# Mutating an antibody Fv against a clostridial cofactor biosynthesis protein

An arginine on a target helix stood out at this site, held between glutamates from the antibody's VH and VL chains. The target was a dinitrogenase iron-molybdenum cofactor biosynthesis domain-containing protein from Clostridia, or possibly one domain of it.

Target sequence: MGCIAVKVAIAKWENSISPLFDVSRELLVAEVERGQAITRRLVRFVEGDWFSRIEQVVNQGVETLICGGISDFYYRHLLARGIRVIPWVTGEVEEVLQAFGQNELSGKKFAMPGSGRWRRRCRGGW

Starting Fv: VH: QVQLVQSGAEVKKPGSSVKVSCKASGYTFTSHDINWVRQAPGQGLEWMGWIVPLSGSTYYNPKFKGRVTITADKSTSTAYMELSSLRSEDTAVYYCAREGEDFGLGYWGQGTTVTVSS VL: DIVMTQSPDSLAVSLGERATINCRSSQSLLLPSGGSSLEWYQQKPGQPPKLLIYKASTRASGVPDRFSGSGSGTDFTLTISSLQAEDVAVYYCFHGLKAPFTFGGGTKVEIK

Predicted complex (target, then binder):
Amino acid sequence: MGCIAVKVAIAKWENSISPLFDVSRELLVAEVERGQAITRRLVRFVEGDWFSRIEQVVNQGVETLICGGISDFYYRHLLARGIRVIPWVTGEVEEVLQAFGQNELSGKKFAMPGSGRWRRRCRGGW
Amino acid sequence: QVQLVQSGAEVKKPGSSVKVSCKASGYTFTSHDINWVRQAPGQGLEWMGWIVPLSGSTYYNPKFKGRVTITADKSTSTAYMELSSLRSEDTAVYYCAREGEDFGLGYWGQGTTVTVSS
Amino acid sequence: DIVMTQSPDSLAVSLGERATINCRSSQSLLLPSGGSSLEWYQQKPGQPPKLLIYKASTRASGVPDRFSGSGSGTDFTLTISSLQAEDVAVYYCFHGLKAPFTFGGGTKVEIK
């Protein structure tokens, strides 16, 4: 293959990015190739402790998680497992997914209000 | 109440392997990750890797590049660190450590001295 | 890899005086909350390290008030406001944000 699909998870509530990953009930797991989502599936979180929730994300084999708010605990543990986390994202799930595929997710349209300081400080570490 | 008890001191020859154990008690073993950290004589602390006992997943410092293997035995609540192809610069005290209930490595084993003599 | 740089390598301070140790990370350690994933450890000879500070400024349970952490992002400071005899140790900064996790080189604190 000359182009490898990247796998991304989006923490969602209905058609929108979930405001808080910690209590989000659903993930949209998508494979993105050449800027286009080629697969999509819905994953519903099963109740469990903090580490069970982390493992449910890890088990999807994603390299990136896109979410709204997220606690420091989940953020750190996902990063420690090699998952890139893009927090403080808002908007419609399909628009966010398309922007991710086009490498345009850093635009202000998708920034949760008040997140500018965090986003500027962490851009180099994405 | 949380305790991490490590195996005793080891003297090894270059080229051999060492396996250090870390027995955990006072908590649910699968609920927290185990880290391994070493310290050569007179030197600083160096993170080696960690294991997620729940899944068995491991993450290693690339500096050790295939020489370190970390495992966990849920039935005995014990983590292991094995370092192969030993060199004199691997002489160090080896620690296991667990996170506290918040951030940080709040619980440490007593350390295991490994001496590699050539 | 995130490189942690401590200064100074050693520090001699009179009893009751302030000790200041600096740590710089090569990448931001910022967390979503606005805190930073930076820890400070104290190590006395023959003992394992002891957690003093986590998330840059939060004291671990049982750590005396004279220990404080400050800073965010890439620049951090550990302060011992009034050095006591039992504070003679080596101090390390550490990040546990992205593997591989790394320690600073350490700062030896002695009584002048």

Nothing here was measured: the structures were predicted, and every binding outcome was inferred from them. Numbering ran sequentially along each chain, and residues without a VH or VL label are the target's.

That arginine, Arg76, formed salt bridges with VH Glu99 and VL Glu39. VH Asp33 paired with Arg81, while CDR-L1 lay across Asp72, Tyr75 and Trp88. A script chose the mutations, applying each set to the best design so far, the incumbent.

## Design 1

Mutating VH glutamate 99 to aspartate and VL serine 28 to threonine reduced predicted binding. In CDR-H3, VH Glu99 had paired with Arg76, whereas aspartate made no lasting contact. VL position 28 lost only a glancing touch on Arg121. The likelier cause was that aspartate, one methylene shorter, had the charge but lacked the reach.

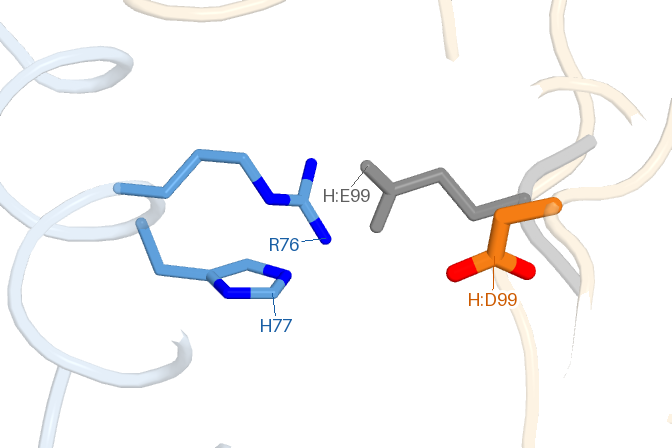
VH glutamate 99 to aspartate, with the old side chain gray, the new one orange, and target Arg76 and His77 blue. Throughout, dashed lines are the polar contacts of just the one model drawn; the discussion ignores those that don't recur across predictions.

## Design 2

With VH tyrosine 59 to leucine, VL leucine 31 to glutamate and VL proline 32 to alanine, the modelled interaction got much weaker. The tyrosine had rested on Arg81, and both CDR-L1 residues on Asp72 and Tyr75. The variant could not be placed reliably, so repulsion between the new glutamate and Asp72 remained a guess.

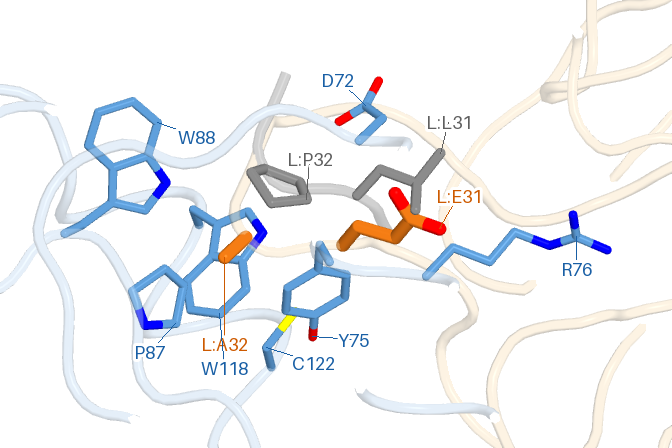
VL proline 32 to alanine and leucine 31 to glutamate, laid onto the earlier pose near target Asp72, Tyr75 and Trp88.

## Design 3

VH phenylalanine 103 to glycine with VL proline 32 to serine underperformed in silico. Glycine removed the CDR-H3 ring that had covered Asp72 and Arg76. Serine hydrogen-bonded to Asp72 and the Ile70 backbone, while VL Leu30 left Trp118. The new polar contacts apparently did not repay the lost packing.

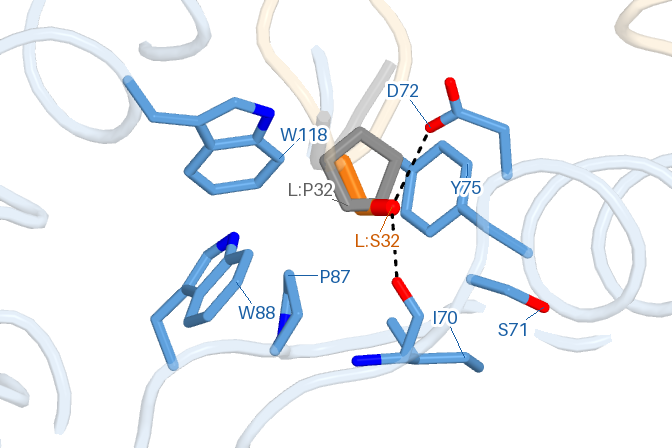
VL proline 32 to serine among target Ile70, Asp72, Tyr75 and Trp88.

## Design 4

VH histidine 32 to isoleucine and VH leucine 54 to arginine together improved predicted binding, replacing the starting Fv as incumbent. VH position 32 grazed Phe51 before and after. In CDR-H2, where leucine had made no stable contact, arginine lay against Phe51 and formed salt bridges with Asp49 and Glu55. Reaching this acidic patch may have helped, although neither mutation was tested alone.

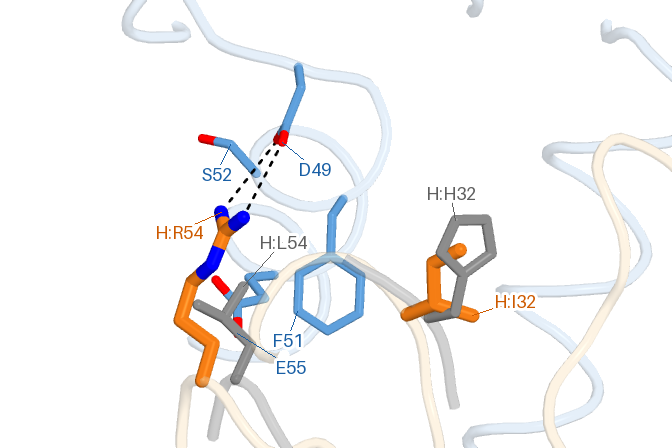
VH leucine 54 to arginine and histidine 32 to isoleucine beside target Asp49, Phe51 and Glu55.

## Design 5

The combination of VH phenylalanine 103 to glutamine, VL leucine 31 to methionine and VL lysine 55 to arginine was predicted to be harmful. Glutamine only brushed Arg76, where the ring had spanned Asp72, Phe73 and Arg76. Methionine traded Tyr75 for Arg76. Despite keeping its charge, VL position 55 in CDR-L2 lost its salt bridge to Asp72, suggesting that geometry mattered too.

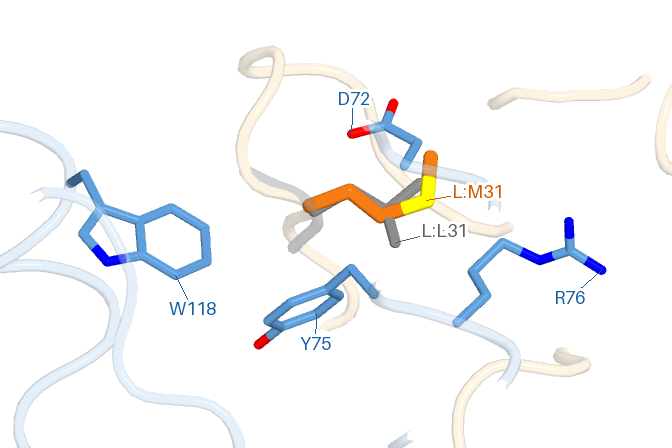
VL leucine 31 to methionine near target Asp72, Tyr75 and Arg76.

## Design 6

VH serine 31 to phenylalanine, VH glutamate 99 to tryptophan and VL proline 32 to glutamate sharply reduced predicted binding. The pose shifted. Phenylalanine met Asp49 and Trp50, and tryptophan lay against Arg76 without balancing its charge. VL Glu32 left the proline's site by Ile70 and Trp88 to pair with Arg84. These new contacts seemed poor substitutes for the old.

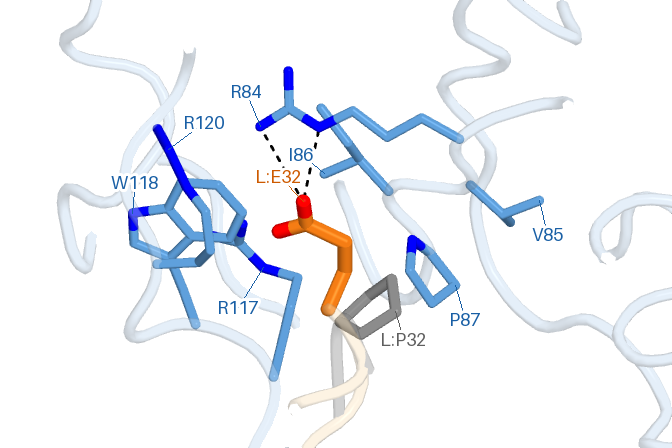
VL proline 32 to glutamate near target Arg84, Val85, Ile86 and Arg120, with the old binder laid onto the new pose.

## Design 7

After VH tyrosine 59 to aspartate and VL leucine 31 to phenylalanine, the modelled interaction became far weaker. Aspartate gave up the contact with Arg81 and formed no salt bridge, despite its complementary charge. Phenylalanine additionally reached Arg76, but VL Pro32 came off Asp72 and VL Leu97 off Tyr75, perhaps displaced by the larger ring.

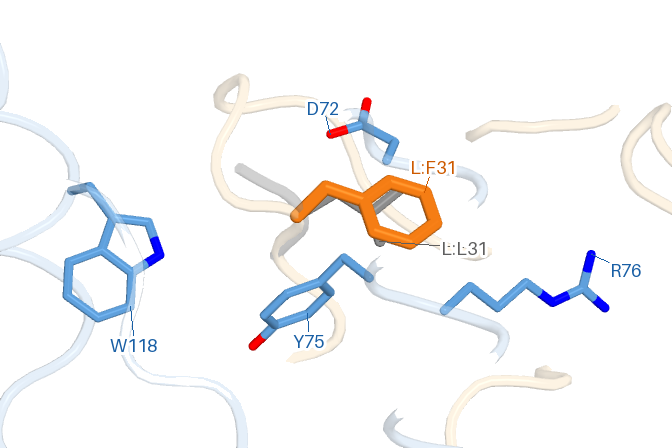
VL leucine 31 to phenylalanine beside target Asp72, Tyr75 and Arg76.

## Design 8

A design carrying VH tryptophan 50 to phenylalanine, VH tyrosine 59 to lysine and VL lysine 98 to valine outperformed the incumbent in silico and replaced it. VH Phe50 kept Ala80 but released Arg81, while VH Lys59 stayed against Arg81. In CDR-L3, valine met Leu79 as lysine had, possibly a better match for that nonpolar residue. The contacts did not clearly explain the gain.

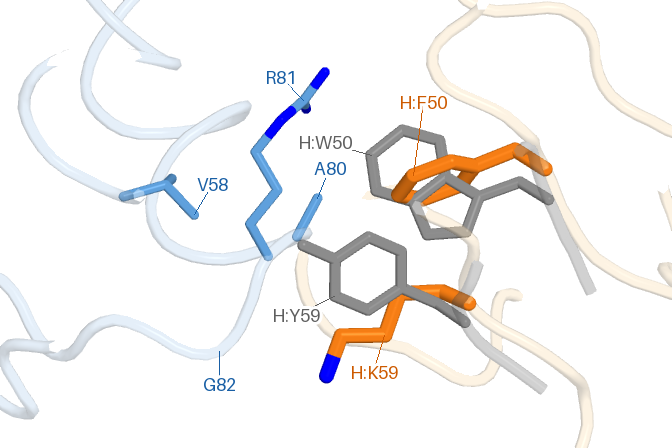
VH tyrosine 59 to lysine and tryptophan 50 to phenylalanine near target Ala80 and Arg81.

## Design 9

VH valine 52 to glutamate, VH arginine 54 to asparagine and VH phenylalanine 103 to tyrosine were jointly predicted to be very harmful. Glutamate paired with Arg81 but sat close to Glu55, and asparagine lost the bridges to Asp49 and Glu55. CDR-H2 thus became more negative beside an acidic patch, probably a poor match. Tyrosine kept Phe73 but slipped off Asp72 and Arg76.

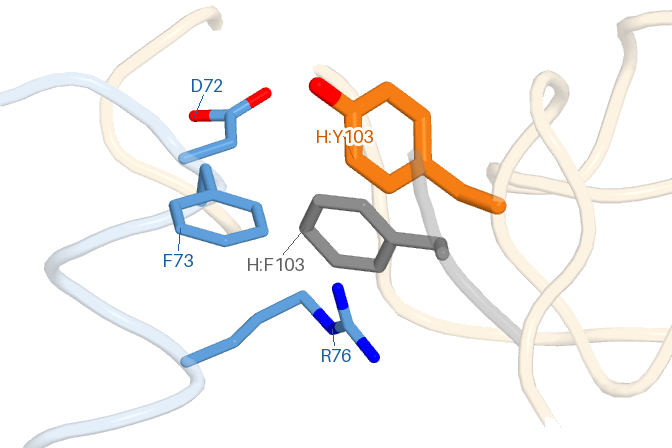
VH phenylalanine 103 to tyrosine with target Asp72, Phe73 and Arg76.

## Design 10

Changing VH phenylalanine 103 to threonine and VL proline 32 to phenylalanine greatly reduced predicted binding. Both original residues had leaned on Asp72, with the proline also fitting against Ile70, Tyr75 and Trp88. No trustworthy pose emerged, leaving lost packing in CDR-H3 and crowding in CDR-L1 as conjectures.

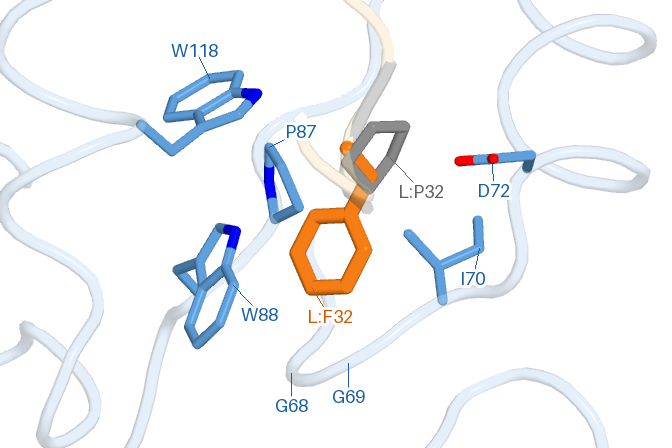
VL proline 32 to phenylalanine near target Ile70, Asp72 and Trp88.

## Design 11

VH arginine 54 to glycine with VL leucine 97 to glycine left predicted binding essentially unchanged, and the incumbent stayed. The bridges to Asp49 and Glu55 vanished, and VL Gly97 merely skimmed the helix that leucine had covered. VH Asp33 also lost its bridge to Arg81, though VH Phe50 gained contact there. Such losses were hard to square with the outcome, and suggested that neither replaced side chain was essential.

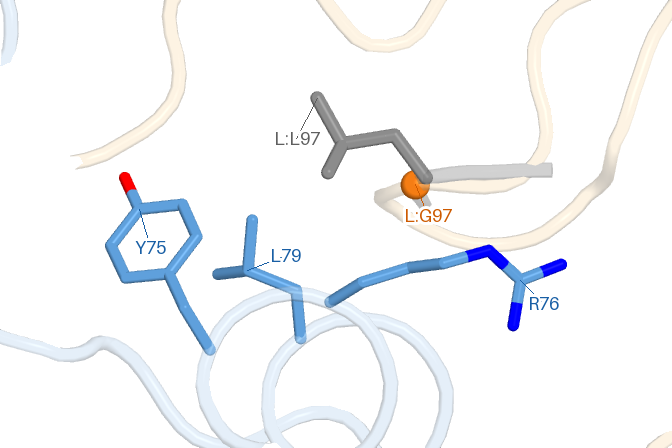
VL leucine 97 to glycine beside target Tyr75, Arg76 and Leu79.

## Design 12

The pairing of VL proline 32 to lysine and VL valine 98 to tyrosine underperformed badly in silico. Lysine retained Ile70 and Trp88 and hydrogen-bonded to the Ile70 backbone, but abandoned Asp72 and Tyr75. Nearby, VL Leu30 left Arg121. Because tyrosine still met Leu79, losing the compact, rigid proline was the more plausible cause.

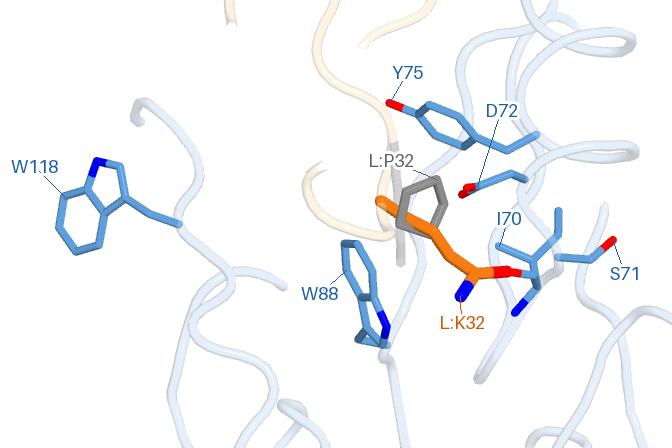
VL proline 32 to lysine among target Ile70, Asp72, Tyr75 and Trp88.

## Design 13

With VH lysine 59 to tyrosine and VL serine 37 to glycine, the modelled interaction got stronger, giving a new incumbent. The restored tyrosine lay against Arg81 as lysine had, and glycine shed a faint contact with Arg76. Elsewhere, VH Val52 and VH Arg54 regained Phe51, and Arg76 switched its backbone partner from VL Gly96 to VH Asp102. Some packing on Phe73 and Tyr75 was lost. The benefit may have been indirect, and neither mutation could claim it alone.

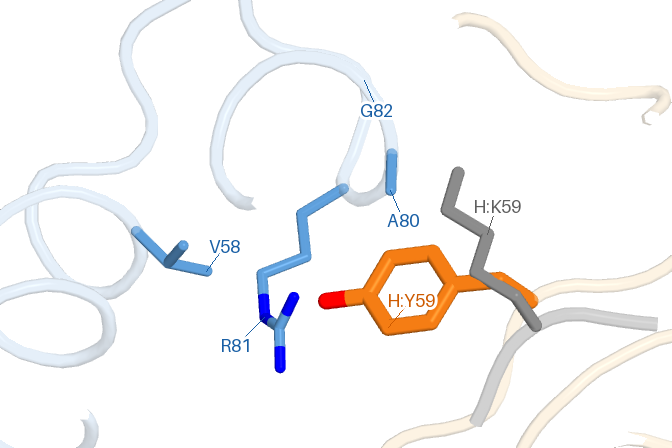
VH lysine 59 to tyrosine near target Val58, Ala80 and Arg81.

## Design 14

VH tyrosine 59 to aspartate plus VH glutamate 99 to tyrosine was predicted to be strongly harmful. Aspartate again failed to engage Arg81, which also lost its bridge to VH Asp33. The new tyrosine touched and hydrogen-bonded to Arg76, but carried no charge, and the VH Asp102 backbone bond disappeared. Disturbing both target arginines probably accounted for the drop.

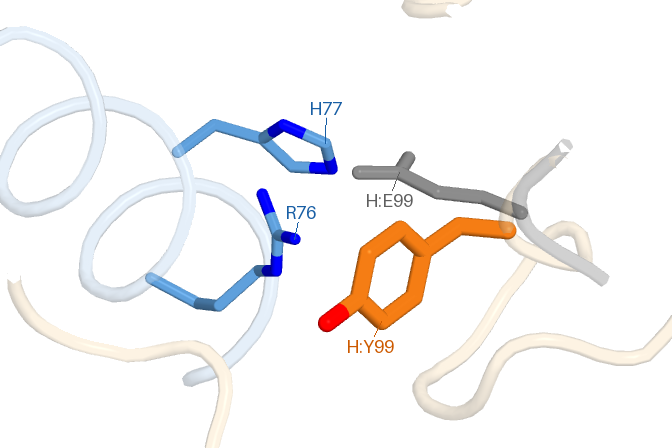
VH glutamate 99 to tyrosine beside target Arg76 and His77.

## The resulting Fv

Design 13 was the overall best and far outperformed the start in silico. It carried VH histidine 32 to isoleucine, tryptophan 50 to phenylalanine and leucine 54 to arginine, with VL serine 37 to glycine and lysine 98 to valine.

Final Fv: VH: QVQLVQSGAEVKKPGSSVKVSCKASGYTFTSIDINWVRQAPGQGLEWMGFIVPRSGSTYYNPKFKGRVTITADKSTSTAYMELSSLRSEDTAVYYCAREGEDFGLGYWGQGTTVTVSS VL: DIVMTQSPDSLAVSLGERATINCRSSQSLLLPSGGSGLEWYQQKPGQPPKLLIYKASTRASGVPDRFSGSGSGTDFTLTISSLQAEDVAVYYCFHGLVAPFTFGGGTKVEIK

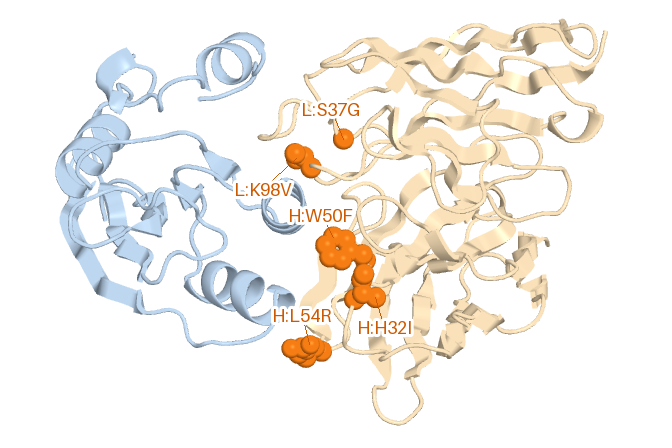
The whole final complex, with the target pale blue, the binder pale orange, and side chains that differ from the start as orange spheres.

## What the predictions favored

Because mutations always came in groups, these preferences were inferences. The predictions favored an acid long enough to reach Arg76 at VH 99, and phenylalanine across Asp72 and Arg76 at VH 103. In CDR-L1 they favored VL Leu31 and VL Pro32 against Asp72 and Tyr75. Every design that altered one of these positions underperformed in silico.

The edges were more tolerant. Around Leu79, Ala80 and Arg81, the best design used valine at VL 98 and aromatic rings at VH 50 and VH 59, although lysine also served at the latter. VH Arg54 suited the acidic patch but appeared dispensable.

The predictions argued against aspartate at VH 59, added negative charge near Glu55, and trading the close fit of the central proline and phenylalanine for new polar contacts.